The target is a DUF2442 domain-containing protein from Bdellovibrionales.

Target sequence: MIEGAELIEVESVVAEENQTLIVQFNNGQKKKVDLSSLLKNPPPVFAALREANEFKKVSVNPVGGIQWACGADLSAEYLLSA

Starting antibody Fv: VH: QVQLQESGPGLVKPSETLSLTCTVSGGGSSISSSNWGWIRQPPGKGLEWIGSILVFGNTNYNPSLKSRVTISVDTSKNQFSLKMNSMTAADTAVYYCARLAPLYPKNSPTILSSVFLYWGQGTLVTVSS VL: QSALTQPPSVSGAPGQRVAISCTGSSANIGGGNLIHWYQQLPRTAPKLLIYGSNKRRSGVPDRFSGSQSGTSASLVITGLQPEDEADYFCQSSDSSLNTWVFGTGTKVTVL

This is the structural model for those sequences.
Amino acid sequence: MIEGAELIEVESVVAEENQTLIVQFNNGQKKKVDLSSLLKNPPPVFAALREANEFKKVSVNPVGGIQWACGADLSAEYLLSA
Amino acid sequence: QVQLQESGPGLVKPSETLSLTCTVSGGGSSISSSNWGWIRQPPGKGLEWIGSILVFGNTNYNPSLKSRVTISVDTSKNQFSLKMNSMTAADTAVYYCARLAPLYPKNSPTILSSVFLYWGQGTLVTVSS
Amino acid sequence: QSALTQPPSVSGAPGQRVAISCTGSSANIGGGNLIHWYQQLPRTAPKLLIYGSNKRRSGVPDRFSGSQSGTSASLVITGLQPEDEADYFCQSSDSSLNTWVFGTGTKVTVL
Repeated sequence: MIEGAELIEVESVVAEENQTLIVQFNNGQKKKVDLSSLLKNPPPVFAALREANEFKKVSVNPVGGIQWACGADLSAEYLLSA
Repeated sequence: QVQLQESGPGLVKPSETLSLTCTVSGGGSSISSSNWGWIRQPPGKGLEWIGSILVFGNTNYNPSLKSRVTISVDTSKNQFSLKMNSMTAADTAVYYCARLAPLYPKNSPTILSSVFLYWGQGTLVTVSS
Repeated sequence: QSALTQPPSVSGAPGQRVAISCTGSSANIGGGNLIHWYQQLPRTAPKLLIYGSNKRRSGVPDRFSGSQSGTSASLVITGLQPEDEADYFCQSSDSSLNTWVFGTGTKVTVL
């Protein structure tokens, strides 16, 4: 039995090595997200994330996704689908 | 907070093409990481979904409009757009852009449904000779 | 047709209970697809009110509730207030059309 549906949000995020994130969602899921493909040919706002020091500067944003200090952001639904 | 704003002409002649743009701003507003849609509402009437563009670029259109609708994204401007060919008086409506947000069950990545969570203010498009 | 059918209008005095039906088919509500409700105040965009058939969006008063059964869904407003005067739309998906569909809309009038 699937419990009631929720609007998905990120509860926590931690950057790891190799352009990878550990993401906890409000539906109870925890997921390891590999962004290496995105960062091979990134949109301009994501280009800074190739640098490990910038990649580490990630946090949950006010609208339930994640954001980096450089201005890049990703939605919870993107992270869950990736 | 995510903000959406429609822009484009308020008047279109019959048989011509409507072009509307939705500009997305505010935190968590990266166009490429979310699902976006267009909805219209004829004056004094109900809502009709026109189409959506999903994360990774896939489009989905209302079958009744599919032959004349194109939705696209411009990531450099953080915008998405609606192009609708062959406009008629029946297409006179307020046009809204919106962010589509999926619903997920507990402990599952399977999408159960979607809602239109954030809406623009709407723009009236009148089709008149 | 594929639209979800709602009564064109309902009315009630302040403090009363009103219910808005949303009737579909086996392709949508009857197939177990979730129902969402939007409130549209005069001259404004719709706003999500109820999602996942029965969950209130943050900030929505508990006098609003939603349910679904069979091929129908219902939005109930108890303790009706003047500010509840608006148009209300249900929304679901339609498996036969592979689309999102909206209800025909209901005007709530507060007497």

Every structure and binding outcome described here is computed, not measured.

Does combining H:S34Y, H:R99V and H:N107S damage the interface?

Prediction: Yes, binding likely suffers. In the starting design, H:Arg99 forms a salt bridge with target Glu77 (H: and L: mark the antibody's heavy and light chains, unprefixed residues are the target's, and each chain is numbered sequentially). H:Asn107 shares a backbone hydrogen bond with Asn27, and H:Ser34 grazes Ser75 and Glu77. The variant cannot be placed reliably on the target. Losing the charge pair may contribute, but no single mutation can be blamed. The start remains the working design.

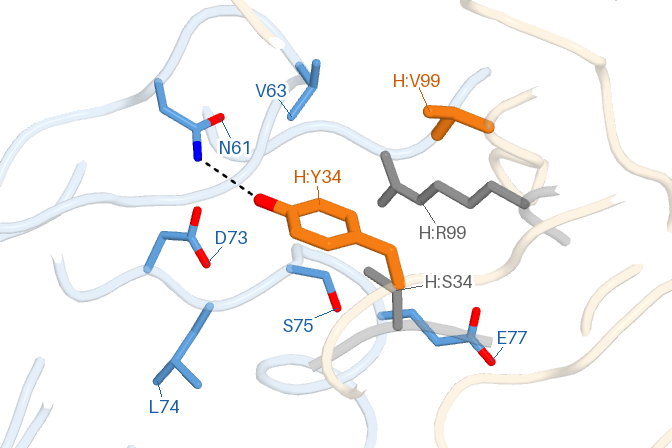
H:S34Y and H:R99V, with old side chains gray and new ones orange, near target Val63, Ser75 and Glu77 in blue. Throughout, dashed lines are the polar contacts of just the one model drawn; the text follows the consensus of the predictions, so the two can differ.

Do H:S34E, H:L103V and H:L112P together leave the target bound more firmly?

Prediction: No, less firmly. In CDR-H3, H:Leu103 rests against Ala5, Glu6 and Leu7, and H:Leu112 against Ile2 and Ala5. No dependable bound structure emerges for the variant. Replacing both leucines may weaken that packing, and the new glutamate could repel Glu77.

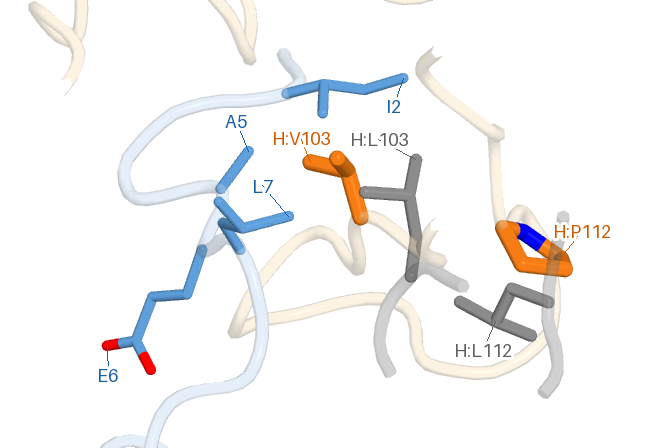
H:L103V and H:L112P beside target Ile2, Ala5, Glu6 and Leu7.

What is the expected affinity change for H:G28A?

Prediction: A decrease. H:Gly28 in CDR-H1 hydrogen-bonds to Asp73 through its backbone. With alanine, the antibody's placement becomes uncertain, and the contacts do not explain why one methyl group matters.

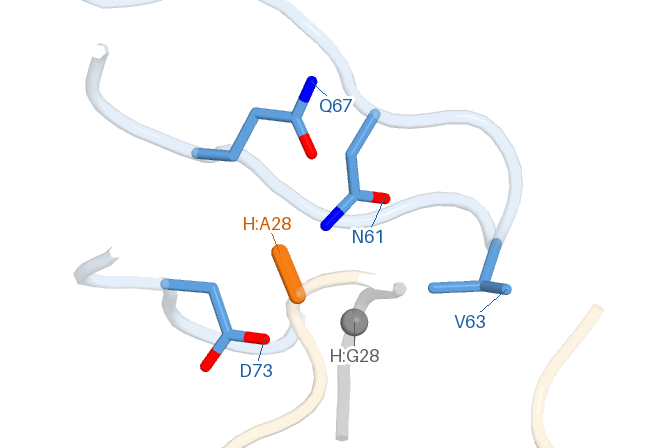
H:G28A near target Asn61, Val63, Gln67 and Asp73.

Is the interface harmed by H:S34R, H:L103I and H:K106R?

Prediction: Yes, binding likely weakens. H:Ser34 and H:Lys106 only skim the target, whereas H:Leu103 lies along Ala5 to Leu7. Isoleucine branches closer to the backbone and might fit there less well, but the variant gives no trustworthy structure to check.

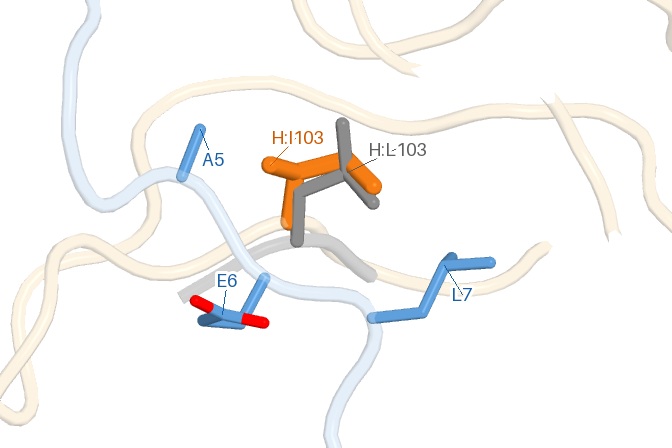
H:L103I beside target Ala5, Glu6 and Leu7.

Do H:S33G, H:L103M and H:P109K give a firmer hold than the working design has?

Prediction: No, about as firm. H:Gly33 keeps the backbone hydrogen bond to Ser75 but gives up serine's packing against Leu74 and Tyr78. Flexible H:Met103 covers the same residues as leucine. H:Lys109 trades proline's contact with Leu80 for a position near the like-charged Lys31. Elsewhere, H:Pro102 gains a backbone bond with Ile8, which may offset the losses. The mutations are not kept.

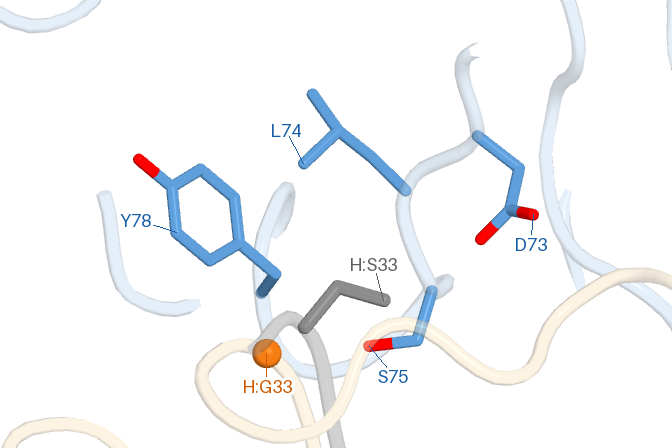
H:S33G near target Asp73, Leu74, Ser75 and Tyr78.

How is affinity expected to change with H:G28S, H:F56G and H:S108V?

Prediction: It falls. Originally, H:Phe56 in CDR-H2 leans on Tyr78, while H:Gly28 bonds through its backbone to Asp73, and H:Ser108 to Asn27 and Gln29. The variant has no convincing docked arrangement. Removing the aromatic ring is one plausible cause.

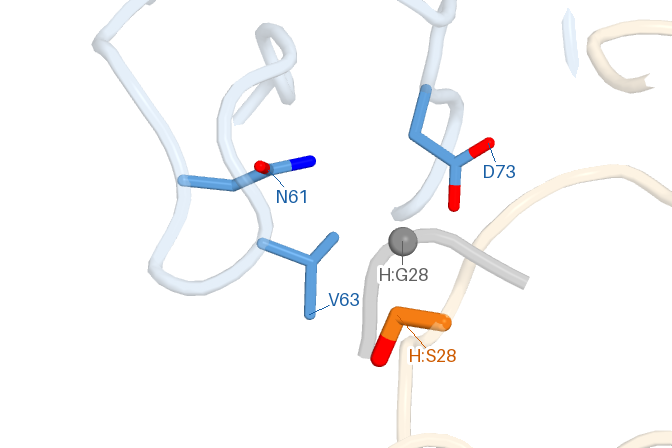
H:G28S, with the variant laid onto the earlier design's pose, near target Asn61, Val63 and Asp73.

Does H:S32F damage the interface?

Prediction: No, it likely benefits binding. H:Ser32 in CDR-H1 hardly reaches Phe46, whereas phenylalanine settles against Pro43, Phe46, Leu74 and Tyr78. Covering this hydrophobic patch apparently outweighs the Asp73 contacts lost by H:Ser29 and H:Ser30. This variant becomes the working design.

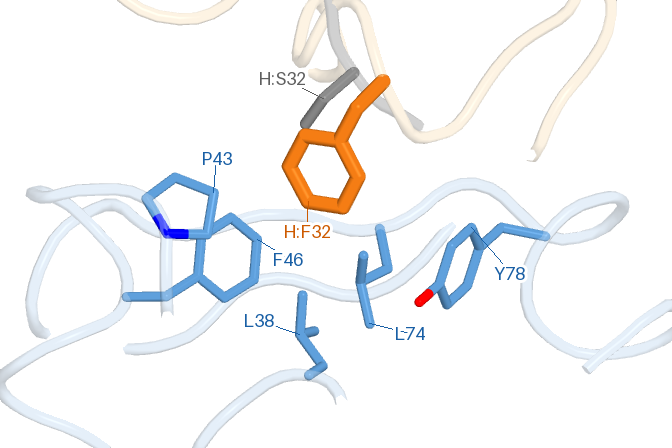
H:S32F among target Leu38, Pro43, Phe46, Leu74 and Tyr78.

Is the target bound more firmly after H:G28F, H:P102L and H:L112T?

Prediction: Yes, more firmly. H:Gly28, by now only brushing the target, becomes a ring lying against Asn61, Pro62, Val63 and Gln67. H:Leu102 retains proline's packing against Glu77 and adds backbone hydrogen bonds with Ile8 and Glu77. H:Thr112 loses leucine's contact with Ala5. The added packing and bonds may explain the gain, though no mutation is tested alone. All three enter the working design.

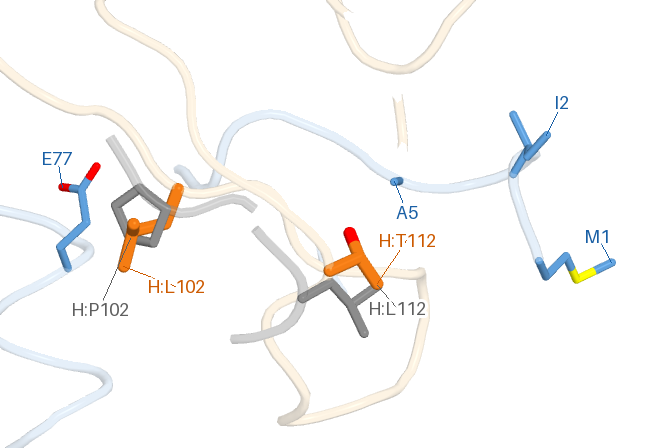
H:P102L and H:L112T with target Met1, Ile2, Ala5 and Glu77.

What affinity change should H:L102Y bring?

Prediction: None to speak of. Tyrosine preserves both backbone bonds and the Glu77 packing, and adds packing against Ile8. However, the salt bridge from H:Arg99 to Glu77 disappears, perhaps cancelling the benefit. Leucine stays.

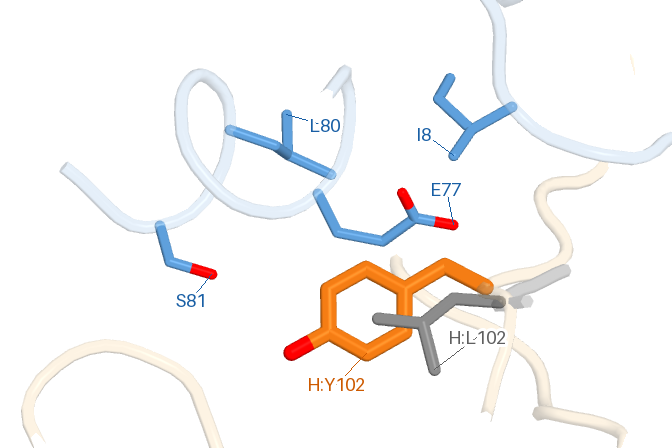
H:L102Y near target Ile8, Glu77, Leu80 and Ser81.

Would H:Y104W hurt the interface?

Prediction: No, binding likely holds. Either aromatic residue in this CDR-H3 position bonds to the Glu6 backbone and contacts Ile8, Asn27 and Leu80. Tryptophan also reaches Phe25 and hydrogen-bonds to Asn26, but H:Ser30 loses its bond to Asp73 and H:Val55 its packing against Tyr78. The exchange appears even, and tyrosine stays.

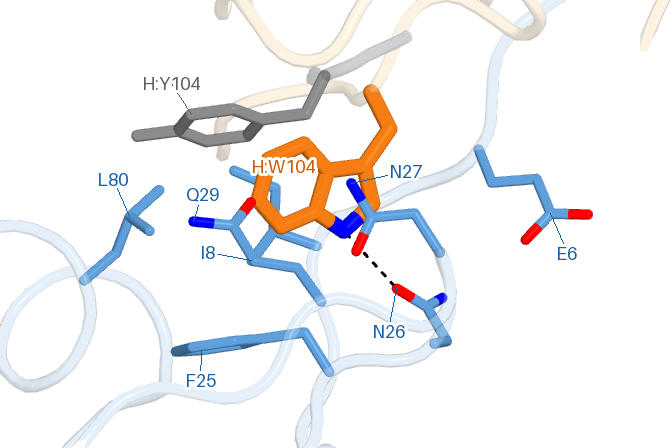
H:Y104W among target Glu6, Ile8, Phe25, Asn26, Asn27 and Leu80.

Does H:F32S tighten the working design's hold on the target?

Prediction: No, it loosens it. H:Phe32 contacts Leu38, Pro43, Phe46, Leu74 and Tyr78, while serine merely grazes Tyr78. This reversal supports the inference that the patch favors a large nonpolar side chain. Phenylalanine is retained.

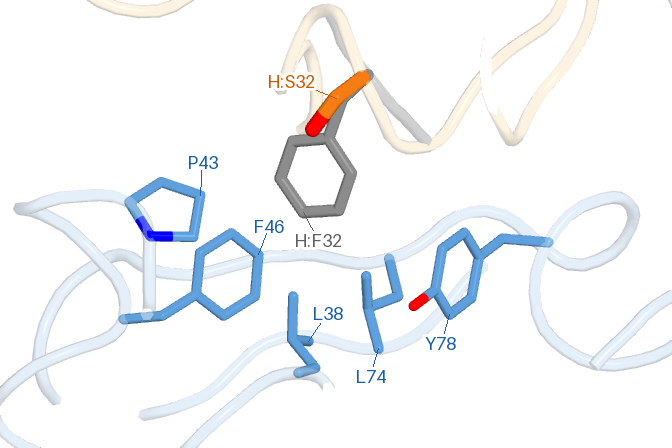
H:F32S facing target Leu38, Pro43, Phe46, Leu74 and Tyr78.

What is the expected affinity change for H:F28L, H:R99Q and H:L103F together?

Prediction: A large decrease. The mutations remove the ring lying against Asn61 to Val63 and Gln67, neutralize Glu77's salt-bridge partner, and enlarge the side chain beside Ala5 to Leu7. Any of these could matter, and the variant's bound position is too uncertain to say which. None is kept.

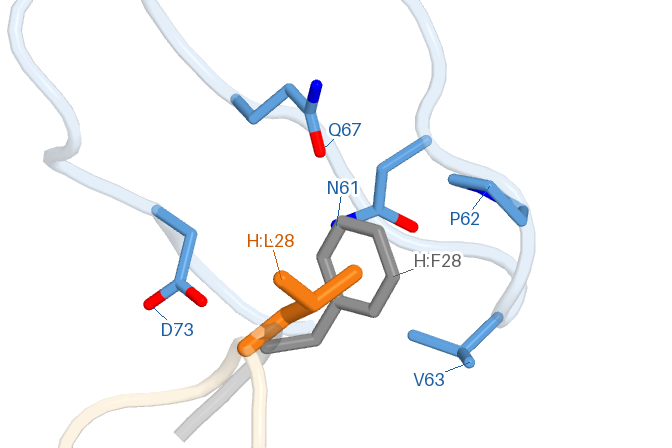
H:F28L near target Asn61, Pro62, Val63 and Gln67.

Does the interface suffer from H:N35V?

Prediction: No, binding likely improves. H:Asn35 in CDR-H1 scarcely meets Glu77, while valine packs against it, plausibly using glutamate's nonpolar stem. H:Leu54 now reaches Glu77 and Tyr78. H:Phe32 gains a backbone bond with Ser75 but leaves Leu38 and Leu74, and H:Phe28 leaves Gln67. Some of the benefit may therefore come from the loops resettling. Valine joins the working design.

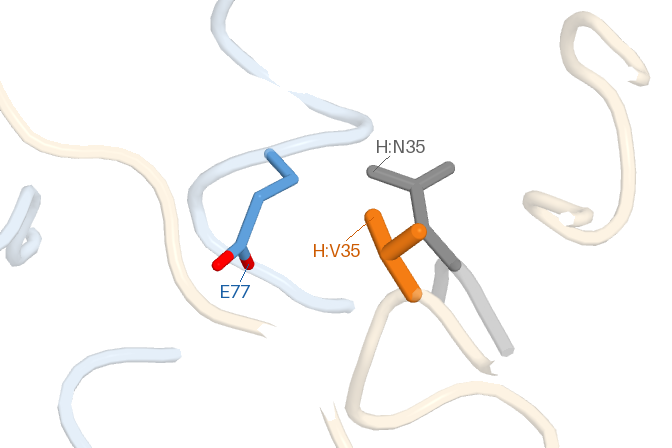
H:N35V beside target Glu77.

Do H:S33G, H:R99G and H:Y104L leave the target held more firmly?

Prediction: No, far less firmly. H:Ser33 and H:Arg99 make only glancing contacts by now. H:Gly33 adds backbone bonds with Ser75 and Tyr78, H:Gly99 makes no lasting contact, and H:Leu104 keeps the Glu6 bond and the Ile8 and Asn27 packing while swapping Asn26 for Leu80. Elsewhere, some contacts form, but H:Phe32 loses Ser75, H:Leu54 loses Glu77 and H:Phe56 loses Phe46. These mixed changes do not readily explain so large a drop; two new glycines may make the loops too flexible. The working design stands.

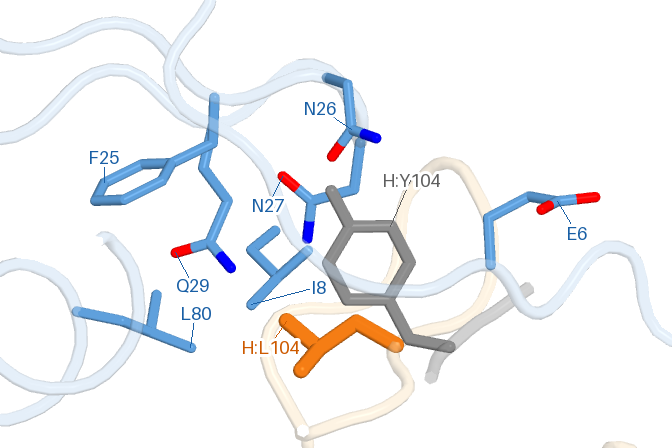
H:Y104L among target Glu6, Ile8, Asn26, Asn27 and Leu80.

What affinity change is expected from H:S34P, H:V55P and H:P105G?

Prediction: Essentially none. Replacing residues that only skim the target, H:Pro34 packs against Ser75, and H:Pro55 against Glu77 and Tyr78. H:Gly105 remains as peripheral as the proline it replaces. H:Ser29 gains hydrogen bonds with Gly71 and Asp73, but H:Phe28 loses Pro62, H:Phe32 loses Ser75 and H:Leu54 loses Glu77. Gains and losses seem to balance, and the mutations are not kept.

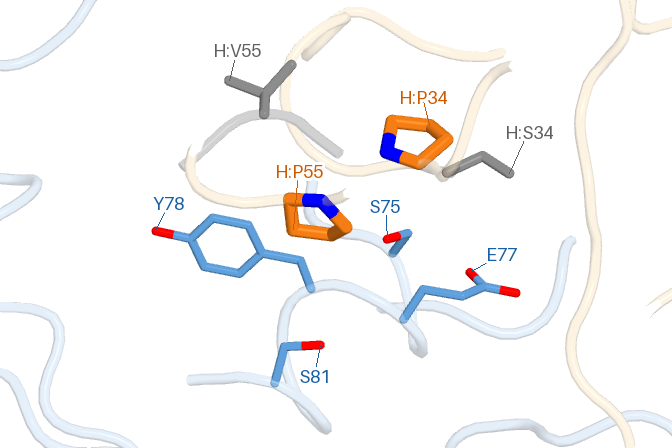
H:V55P and H:S34P, with the old binder laid onto the new pose, near target Ser75, Glu77, Tyr78 and Ser81.

The best design carries H:G28F, H:S32F, H:N35V, H:P102L and H:L112T. It is predicted to bind far better than the start, with moderate confidence in the modelled interface.

Final sequence: VH: QVQLQESGPGLVKPSETLSLTCTVSGGFSSIFSSVWGWIRQPPGKGLEWIGSILVFGNTNYNPSLKSRVTISVDTSKNQFSLKMNSMTAADTAVYYCARLALLYPKNSPTITSSVFLYWGQGTLVTVSS VL: QSALTQPPSVSGAPGQRVAISCTGSSANIGGGNLIHWYQQLPRTAPKLLIYGSNKRRSGVPDRFSGSQSGTSASLVITGLQPEDEADYFCQSSDSSLNTWVFGTGTKVTVL

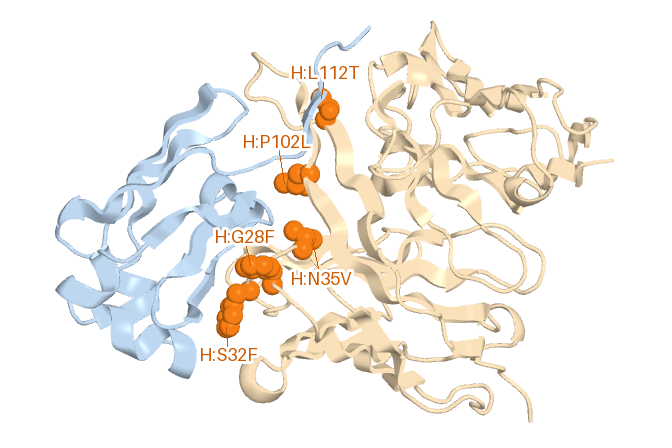
The whole final complex, with the target pale blue, the binder pale orange and side chains that differ from the start as orange spheres.

The predictions favor nonpolar packing from CDR-H1 and CDR-H2. The clearest evidence supports an aromatic H:Phe32 against Pro43, Val45 and Phe46, and a small hydrophobic H:Val35 against Glu77. H:Leu54 and H:Phe56 extend this surface around Tyr78. H:Phe28 covers Asn61 to Val63, though its support comes only from combined mutations, as does the case for H:Leu102 over proline.

They also favor CDR-H3 running along the target's N-terminal segment, with backbone bonds from H:Leu102, H:Tyr104 and H:Lys106 to Ile8, Glu6 and Gly4. Leucine or tyrosine suits H:102, leucine or perhaps methionine suits H:103, and tyrosine or tryptophan suits H:104. L:Leu34 and L:Tyr51 add packing, while L:Lys55 pairs with Glu6.

The predictions argue against serine at H:32 and, in the starting design, alanine at H:28. More tentatively, they discourage replacing H:Arg99, removing the H:Phe56 ring, placing large or charged residues at H:34, or putting valine, isoleucine or phenylalanine at H:103, each of which appears only in combinations that fare worse.